Mutating a nanobody against the GTP-binding protein Era

The target was the GTP-binding protein Era from a Paracoccaceae bacterium, possibly a single domain of it: MQDKSDVRITAEIWIAAYRASLERQGIPIYINKAGDKSAGAILVKVSTTGGHASLYHRVPNMNGQRFWTIFDTNAQEVINETINKQCSFDPDLWVLEIEDPKGRHLLDEFNF

The starting nanobody, numbered sequentially along its chain, was: EVQLVESGGGLVQAGGSLRLSCVASGITISTLILAWYRQPPGNERDWVATIFDDLTDYADSVKGRFTVSRDNAKNTLYLQMNSLEPEDTATYYCWDYFNNIWGQGTLVTVSS

A model of the two together, with the target as the first chain:
């Protein structure tokens, strides 16, 4: 079977499909910063109870497949500072925010 | 059981047109990222087009000649192929990103 690493999905298509999946489960998601519609990299902030958040980004594995992994988990303020720094370095970056007390994010269904 | 079934392939002269269909059963296509791929004889599978909702993207080799679309009422994905060239000869597959399910393929042969 062909793996998903060869799929050509624009950032815009990916984000639309991801938001639709979270909306179907009643999980709030926001676009905090829009990036490049074609090839912009995507950060996903998952806010949980207690003023903490996890920040996810996509990295290649040894086979060249991209997968989501934790960039950092910290207090909201620290995560926000990290995001601001990343955005200053890469103006094409997308920033999405999920609010869920259980930390649900569905990113394992969206590797590519 | 989720299934994708392609049809509409055949023999066509260069410059001609064909419309391929991919009928889905066991799942509703309106919630899916769907793609067309093609495998030329003796070669690896190549990405052709991707669709989610109203958003589309195309390989450079087919832009302006091919149009991907869907009919949610018929649960069917389409590929309209115009201005066909011998290099378009391939088995064409539809693919469901989320379930990683492929159709069985439909053969398109473009004669010069």
């Amino acid at each position: 079977m062909q793996d998903k690493s060869d799929v050509r999905i624009t950032a815009e298509i990916w984000i639309a499909a991801y938001r639709a999946s979270l909306e179907r489960q009643g999980i709030p998601i926001y676009i905090n910063k829009a990036g490049d519609k074609s090839a912009g990299a995507i950060l996903v902030k998952v806010s949980t109870t207690g003023g903490h958040a996890s920040l996810y980004h996509r990295v290649p594995n040894m086979n060249g497949q991209r997968f989501w992994t934790i960039f950092d988990t910290n207090a909201q303020e620290v995560i926000n500072e990290t995001i601001n720094k990343q955005c200053s370095f890469d103006p094409d970056l997308w920033v999405l925010e999920i609010e869920d007390p259980k930390g649900r994010h569905l990113l394992d269904e969206f590797n590519f | 059981e989720v299934q994708l079934v392609e049809s509409g392939g055949g023999l066509v002269q260069a410059g001609g047109s064909l419309r391929l269909s991919c009928v889905a059963s066991g799942i509703t296509i309106s919630t899916l990222i769907l793609a067309w791929y093609r495998q030329p004889p003796g070669n690896e599978r190549d990405w052709v087009a991707t669709i989610f909702d109203d958003l589309t993207d195309y390989a450079d080799s087919v832009k302006g000649r091919f149009t991907v679309s869907r009919d949610n009422a018929k649960n069917t994905l389409y590929l309209q192929m115009n201005s066909l060239e011998p290099e378009d000869t391939a088995t064409y597959y539809c693919w469901d990103y989320f379930n990683n399910i492929w159709g069985q393929g439909t053969l398109v042969t473009v004669s010069s």

Every structure here was predicted, and every statement about binding was inferred from those structures rather than measured.

The first design combined D57V in CDR2 with Y97T in CDR3. According to the prediction, it bound far worse than the starting nanobody. The binder's D57 had rested against target T10, while Y97 had touched target K4, I9 and F112 and formed hydrogen bonds with K4 and the backbone of N111. The variant could not be placed reliably on the target. Threonine lacks the reach of a tyrosine ring, which may have mattered, but either mutation could have caused the loss.

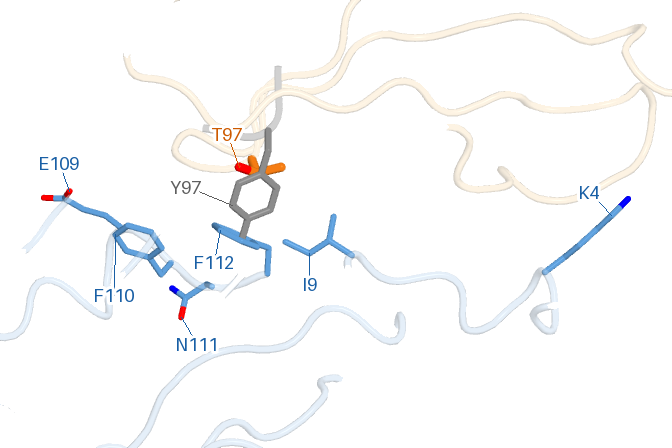
Y97T is shown near target K4, I9, N111 and F112, with the old side chain gray, the new one orange and target residues blue. Here and below, any dashes link polar atoms that lie close in one sampled model; a bond that most other predictions lack is treated as absent in the text.

Against the starting nanobody, F52Y in CDR2 likely tied on binding and was not kept. Tyrosine lay over A16 and A17 of a target helix just as phenylalanine had, although the binder's L55 lost touch with target E12. Alanines leave a shallow, nonpolar patch on a helix that a flat ring can cover, and the added hydroxyl seemed to bring no net benefit.

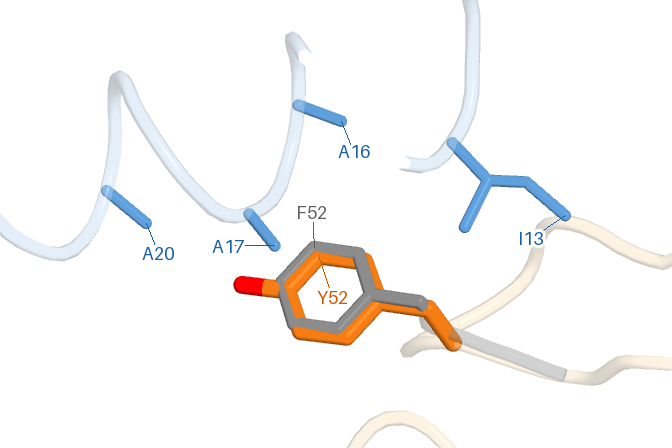
F52Y is shown with target I13, A16, A17 and A20.

The binder bearing L55G and D57E, both in CDR2, was predicted to engage the target far less tightly than the starting nanobody. L55 had leaned on target E12 and I13, and D57 on T10, but the variant had no dependable docked structure. Glycine removes the leucine side chain and loosens the backbone, while glutamate carries the negative charge farther out. Their effects could not be separated.

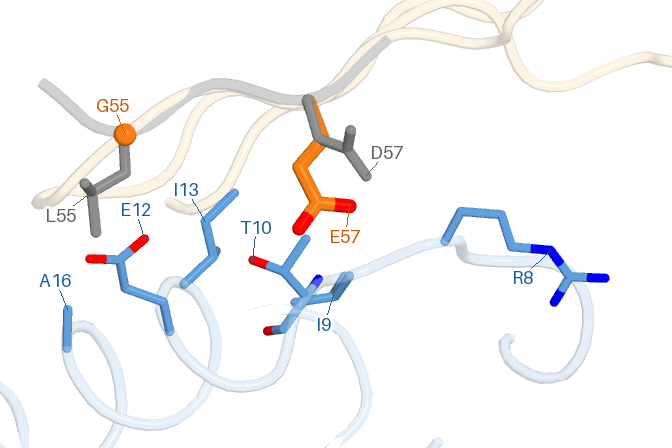
L55G and D57E are overlaid on the earlier pose near target T10, E12 and I13.

In the starting binder, W95Q in CDR3 did not appreciably alter predicted binding, and W95 stayed. The tryptophan had touched target loop residues K4 and V7. Glutamine made no lasting contact, while the binder's I33 in CDR1 gained one with target F112. Either the tryptophan contributed little despite its size, or the new contact made up for it.

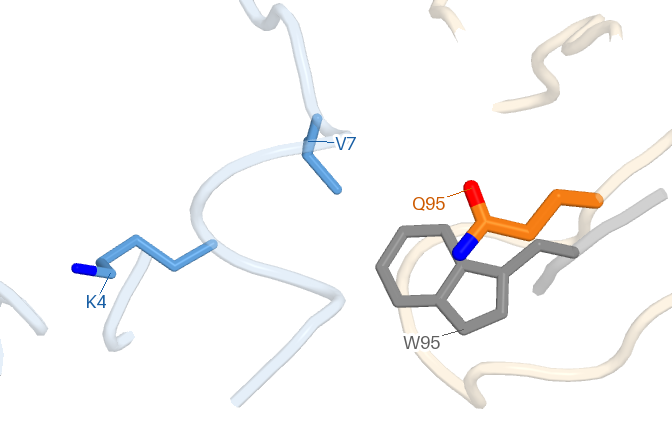
W95Q is shown with target K4 and V7.

The next design paired L55G with Y97M. By the prediction, it bound far worse than the starting nanobody. With no trustworthy model of the complex, only the old contacts offered clues. Glycine could not reach target E12 and I13 as leucine had, and methionine, though hydrophobic, offered no flat ring to target I9 and F112. This was a second large loss involving L55G, but again it had a partner.

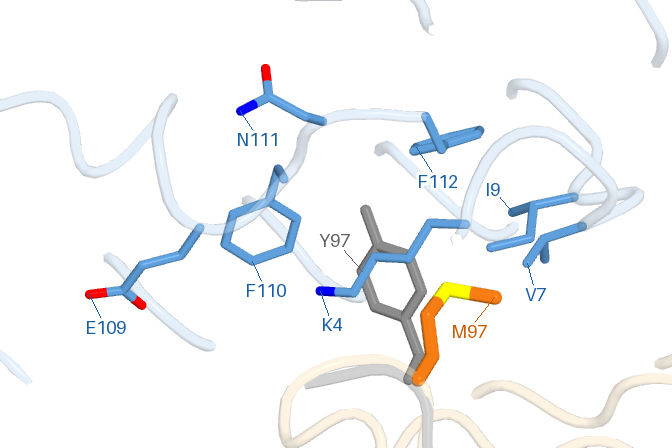
Y97M is overlaid on the earlier pose near target K4, I9, N111 and F112.

Set against the starting nanobody, F52N with Y97F likely lost on binding by a wide margin. No convincing bound arrangement emerged. Asparagine put a small polar group where a ring had covered target A16 and A17, and phenylalanine removed the hydroxyl from position 97. The first was the more drastic chemical change, but this pair could not show which was responsible.

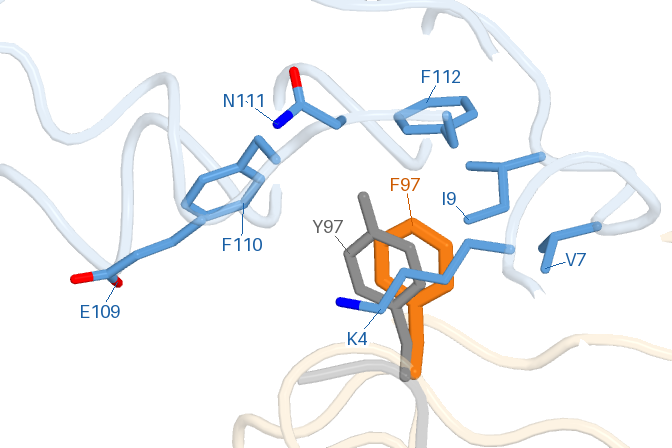
Y97F is overlaid on the earlier pose near target K4, I9, N111 and F112.

The binder bearing F52Q alone was expected to hold the target far less tightly than the starting nanobody. Its position on the target became uncertain, and this time a single mutation accounted for the result. The methyl groups of target A16 and A17 offer an amide no hydrogen-bonding partner, so glutamine probably gave up the ring's nonpolar contact for nothing in return.

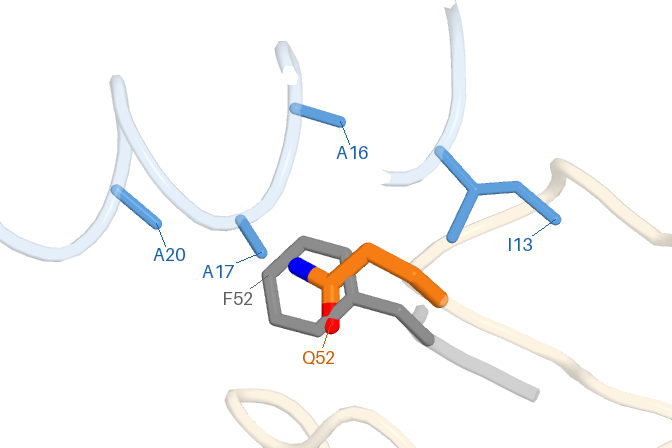
F52Q is shown with target I13, A16, A17 and A20.

In the same starting binder, L55A reduced predicted binding. Leucine had met target E12 and I13, and the alanine variant did not settle into a well-defined complex. A methyl group was probably too short to reach I13 and the nonpolar stem of E12. This suggested that L55G had contributed to the earlier losses as well.

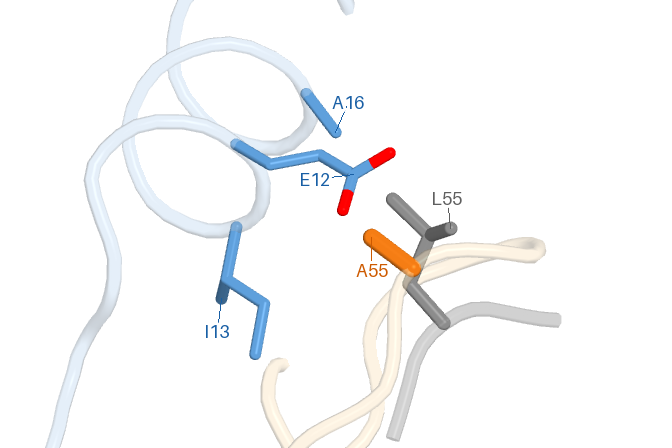
L55A is shown with target E12, I13 and A16.

Another design combined T31N in CDR1 with F98I in CDR3. According to the prediction, it bound better than the starting nanobody, and both mutations were carried forward. T31 had simply touched R24 on the target helix, whereas N31 added a hydrogen bond to it. F98 had contacted target F110, whereas I98 met both F110 and F112, and the binder's I33 also reached F112. An amide oxygen suits an arginine, and a branched aliphatic side chain can nestle between aromatic rings, so either mutation or both could have produced the gain.

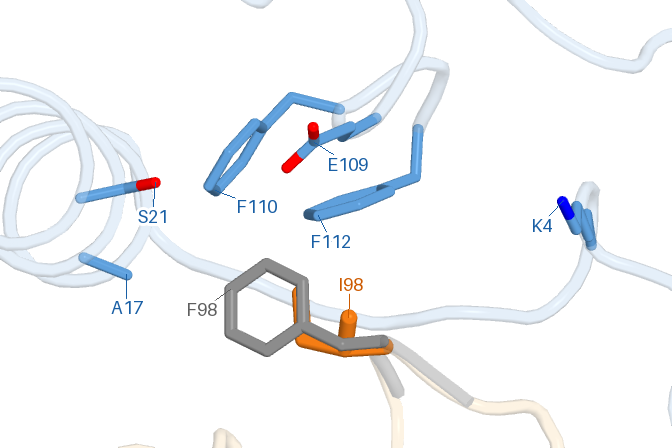
F98I is shown with target residues including F110 and F112.

Against this new best design, F52H with Y97L likely lost heavily on binding. In the parent, F52 still covered target A16 and A17, and Y97 now lay against target V7, I9 and F112. The variant's binding mode was unresolved. Histidine is a smaller, more polar ring than phenylalanine, and leucine has no ring at all, so both hydrophobic patches may have suffered.

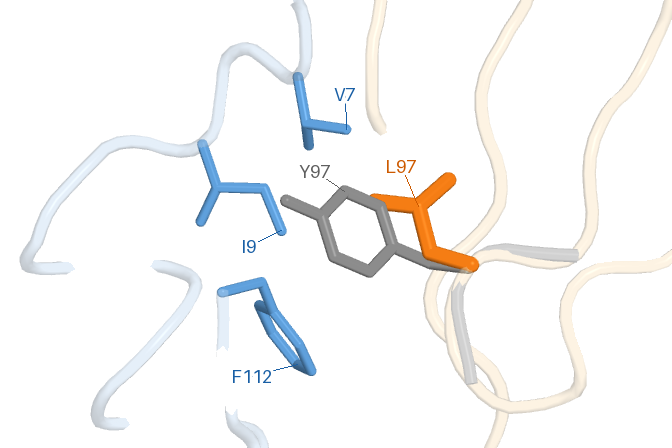
Y97L is overlaid on the earlier pose near target V7, I9 and F112.

The binder bearing F52L and Y97W was predicted to engage the target far less tightly than the best design so far. It too lacked a reliable placement. One mutation removed the ring over target A16 and A17, and the other enlarged the ring beside target V7, I9 and F112. Taken alone, this design could not distinguish too little side chain at one site from too much at the other.

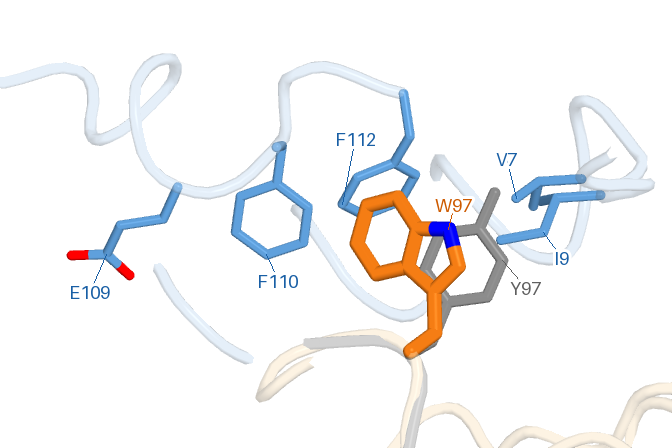
Y97W is overlaid on the earlier pose near target V7, I9, F110 and F112.

Made by itself in the best design so far, Y97W left predicted binding about the same and was not adopted. Tryptophan kept target I9 and F112, gave up V7 and reached W14 and F110. Meanwhile the binder's I33 exchanged target F112 for I13. This hydrophobic region evidently had room for a larger ring, but the rearranged contacts brought no clear advantage.

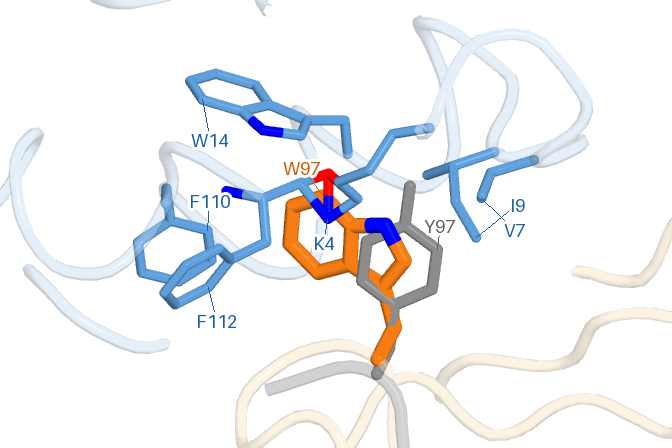
Y97W is shown with target V7, I9, W14, F110 and F112.

F52L was also tested singly, and the prediction had it binding far worse than the best design so far. The complex was again poorly defined, so F52L was sufficient to explain the loss in the double mutant. Leucine is hydrophobic, but its branched shape probably could not cover target A16 and A17 as a flat ring did. Shape appeared to matter here as well as nonpolar character.

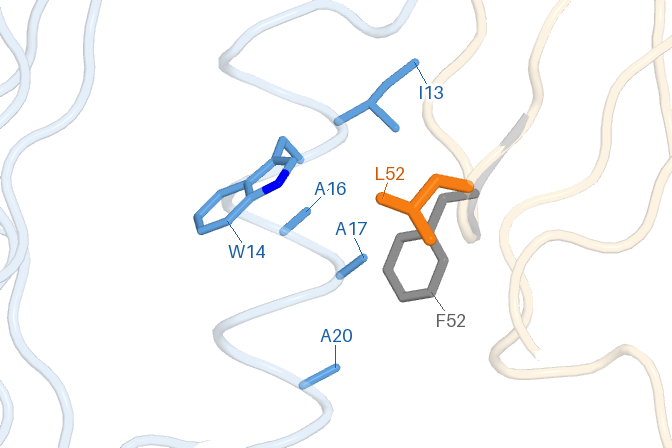
F52L is overlaid on the earlier pose near target I13, A16, A17 and A20.

Compared with the best design so far, F52S likely lost a great deal of binding. No credible docking was found. Serine is both small and polar, so it presumably left target A16 and A17 uncovered, in keeping with the need for a ring.

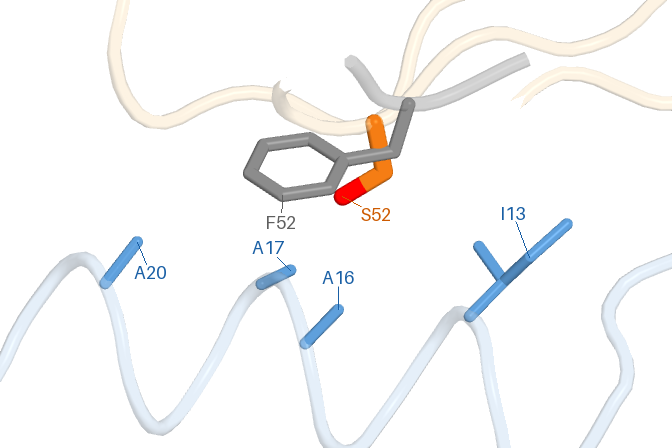
F52S is shown with target I13, A16, A17 and A20.

The binder bearing T50P in CDR2 was modelled as engaging the target less tightly than the best design so far. T50 had made a hydrogen bond to the backbone of target R8. Proline lost that bond and touched target I9 and I13 instead. The binder's Y97 gained target F110 and a hydrogen bond to the backbone of F112, but left V7, and I33 left F112. Proline cannot donate a hydrogen bond and also constrains the backbone, and the new contacts apparently did not repay those costs.

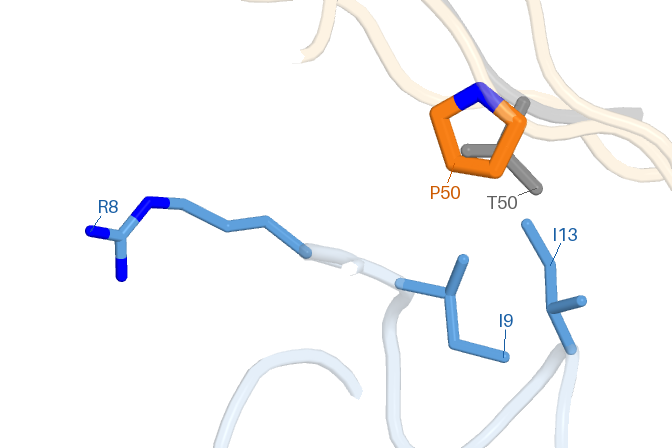
T50P is shown with target R8, I9 and I13.

In the best design so far, N31R boosted predicted binding and was carried forward. N31 had been hydrogen-bonded to target R24. Arginine stayed in contact with R24 but lost the bond and brought two positive charges close together. Arginines can stack their flat guanidinium groups, and their long stems offer nonpolar surface, but the contacts did not clearly explain the improvement.

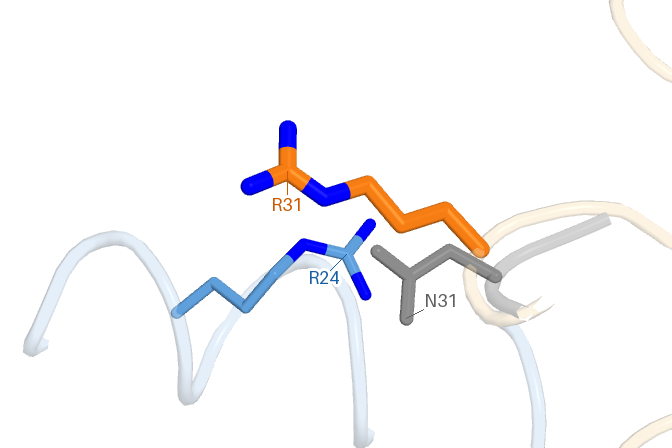
N31R is shown with target R24.

According to the prediction, the F52P variant bound far worse than this updated best design. In the parent, F52 now spanned target A20 as well as A16 and A17, while the variant could not be positioned with any certainty. Proline's small ring folds back onto its own backbone, so it probably could not reach across the alanines, and it may have distorted CDR2.

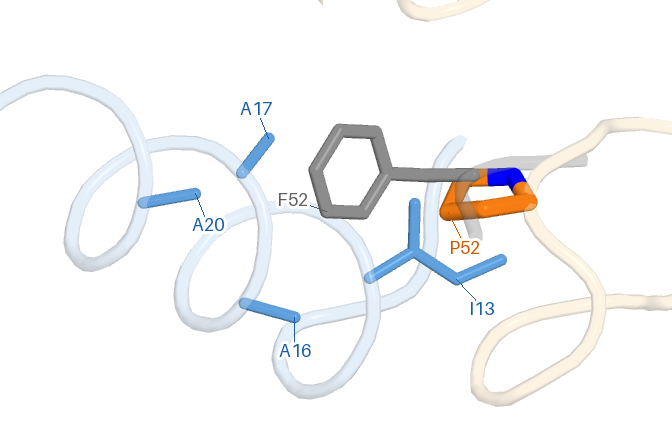
F52P is overlaid on the earlier pose near target I13, A16, A17 and A20.

F52Q was then tried in the R31 and I98 background, where it likely lost badly to the best design so far. As before, no reliable complex emerged once the ring over the target's alanines was gone. The gains made elsewhere did not appear to reduce the dependence on position 52.

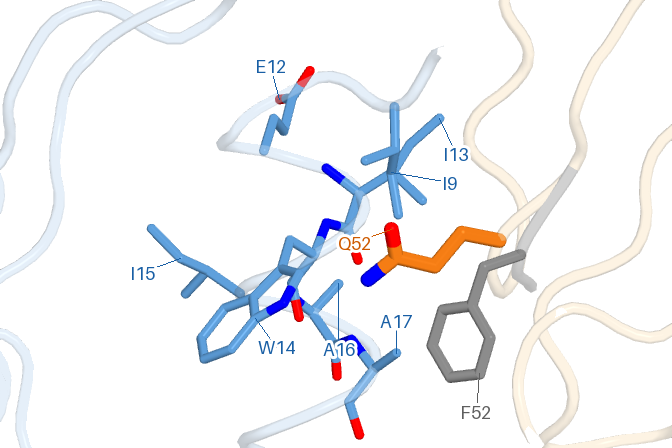
F52Q is overlaid on the earlier pose near target I13, A16 and A17.

The binder bearing D57T was predicted to engage the target more tightly than the best design so far, and the mutation was kept. Threonine touched target T10 just as aspartate had. Elsewhere, the binder's I33 shifted from target I9 to I13, and both W95 and Y97 lost target V7. Removing a negative charge may have made this position easier to bury against T10, though the contacts alone did not establish why it helped.

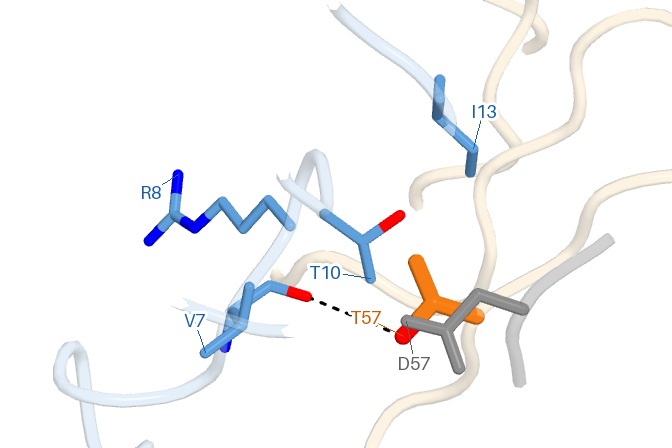
D57T is shown with target V7, R8, T10 and I13.

That design was the best overall. It differed from the start by T31R, D57T and F98I, had a confidently modelled interface and was predicted to bind far better. Its sequence was: EVQLVESGGGLVQAGGSLRLSCVASGITISRLILAWYRQPPGNERDWVATIFDDLTTYADSVKGRFTVSRDNAKNTLYLQMNSLEPEDTATYYCWDYINNIWGQGTLVTVSS

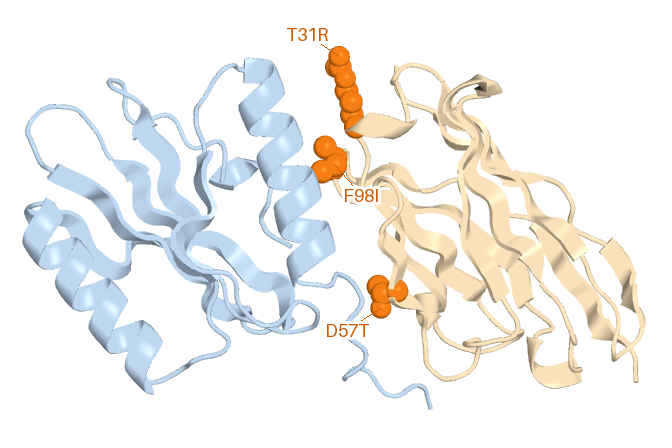
The whole final complex is shown with the target pale blue, the binder pale orange and the side chains that differ from the start as orange spheres.

Above all, the predictions favored a flat aromatic ring at binder position 52, over target A16 and A17. Phenylalanine and tyrosine both served, whereas leucine, glutamine, serine and proline each caused a large predicted loss. Nearby, they favored leucine over alanine at 55, against target E12 and I13, and threonine over proline at 50, where it bonded to the backbone of target R8. At 57, beside target T10, neutral threonine was preferred to aspartate. At 31, arginine was preferred to asparagine despite facing target R24.

The target's I9, F110 and F112 formed another hydrophobic patch. There the predictions supported tyrosine or tryptophan at binder position 97 and isoleucine at 98, although I98 was only ever introduced together with N31. Other replacements at 97 appeared only in pairs that fared poorly, so they remained suspect without being individually ruled out. The binder's I33, against target I13, A17 and F112, and framework W47, against target R8, completed the interface but were never varied, while W95 appeared dispensable. The changes most clearly disfavored by the predictions were removing the aromatic ring at 52, trimming the side chain at 55 and placing proline at 50.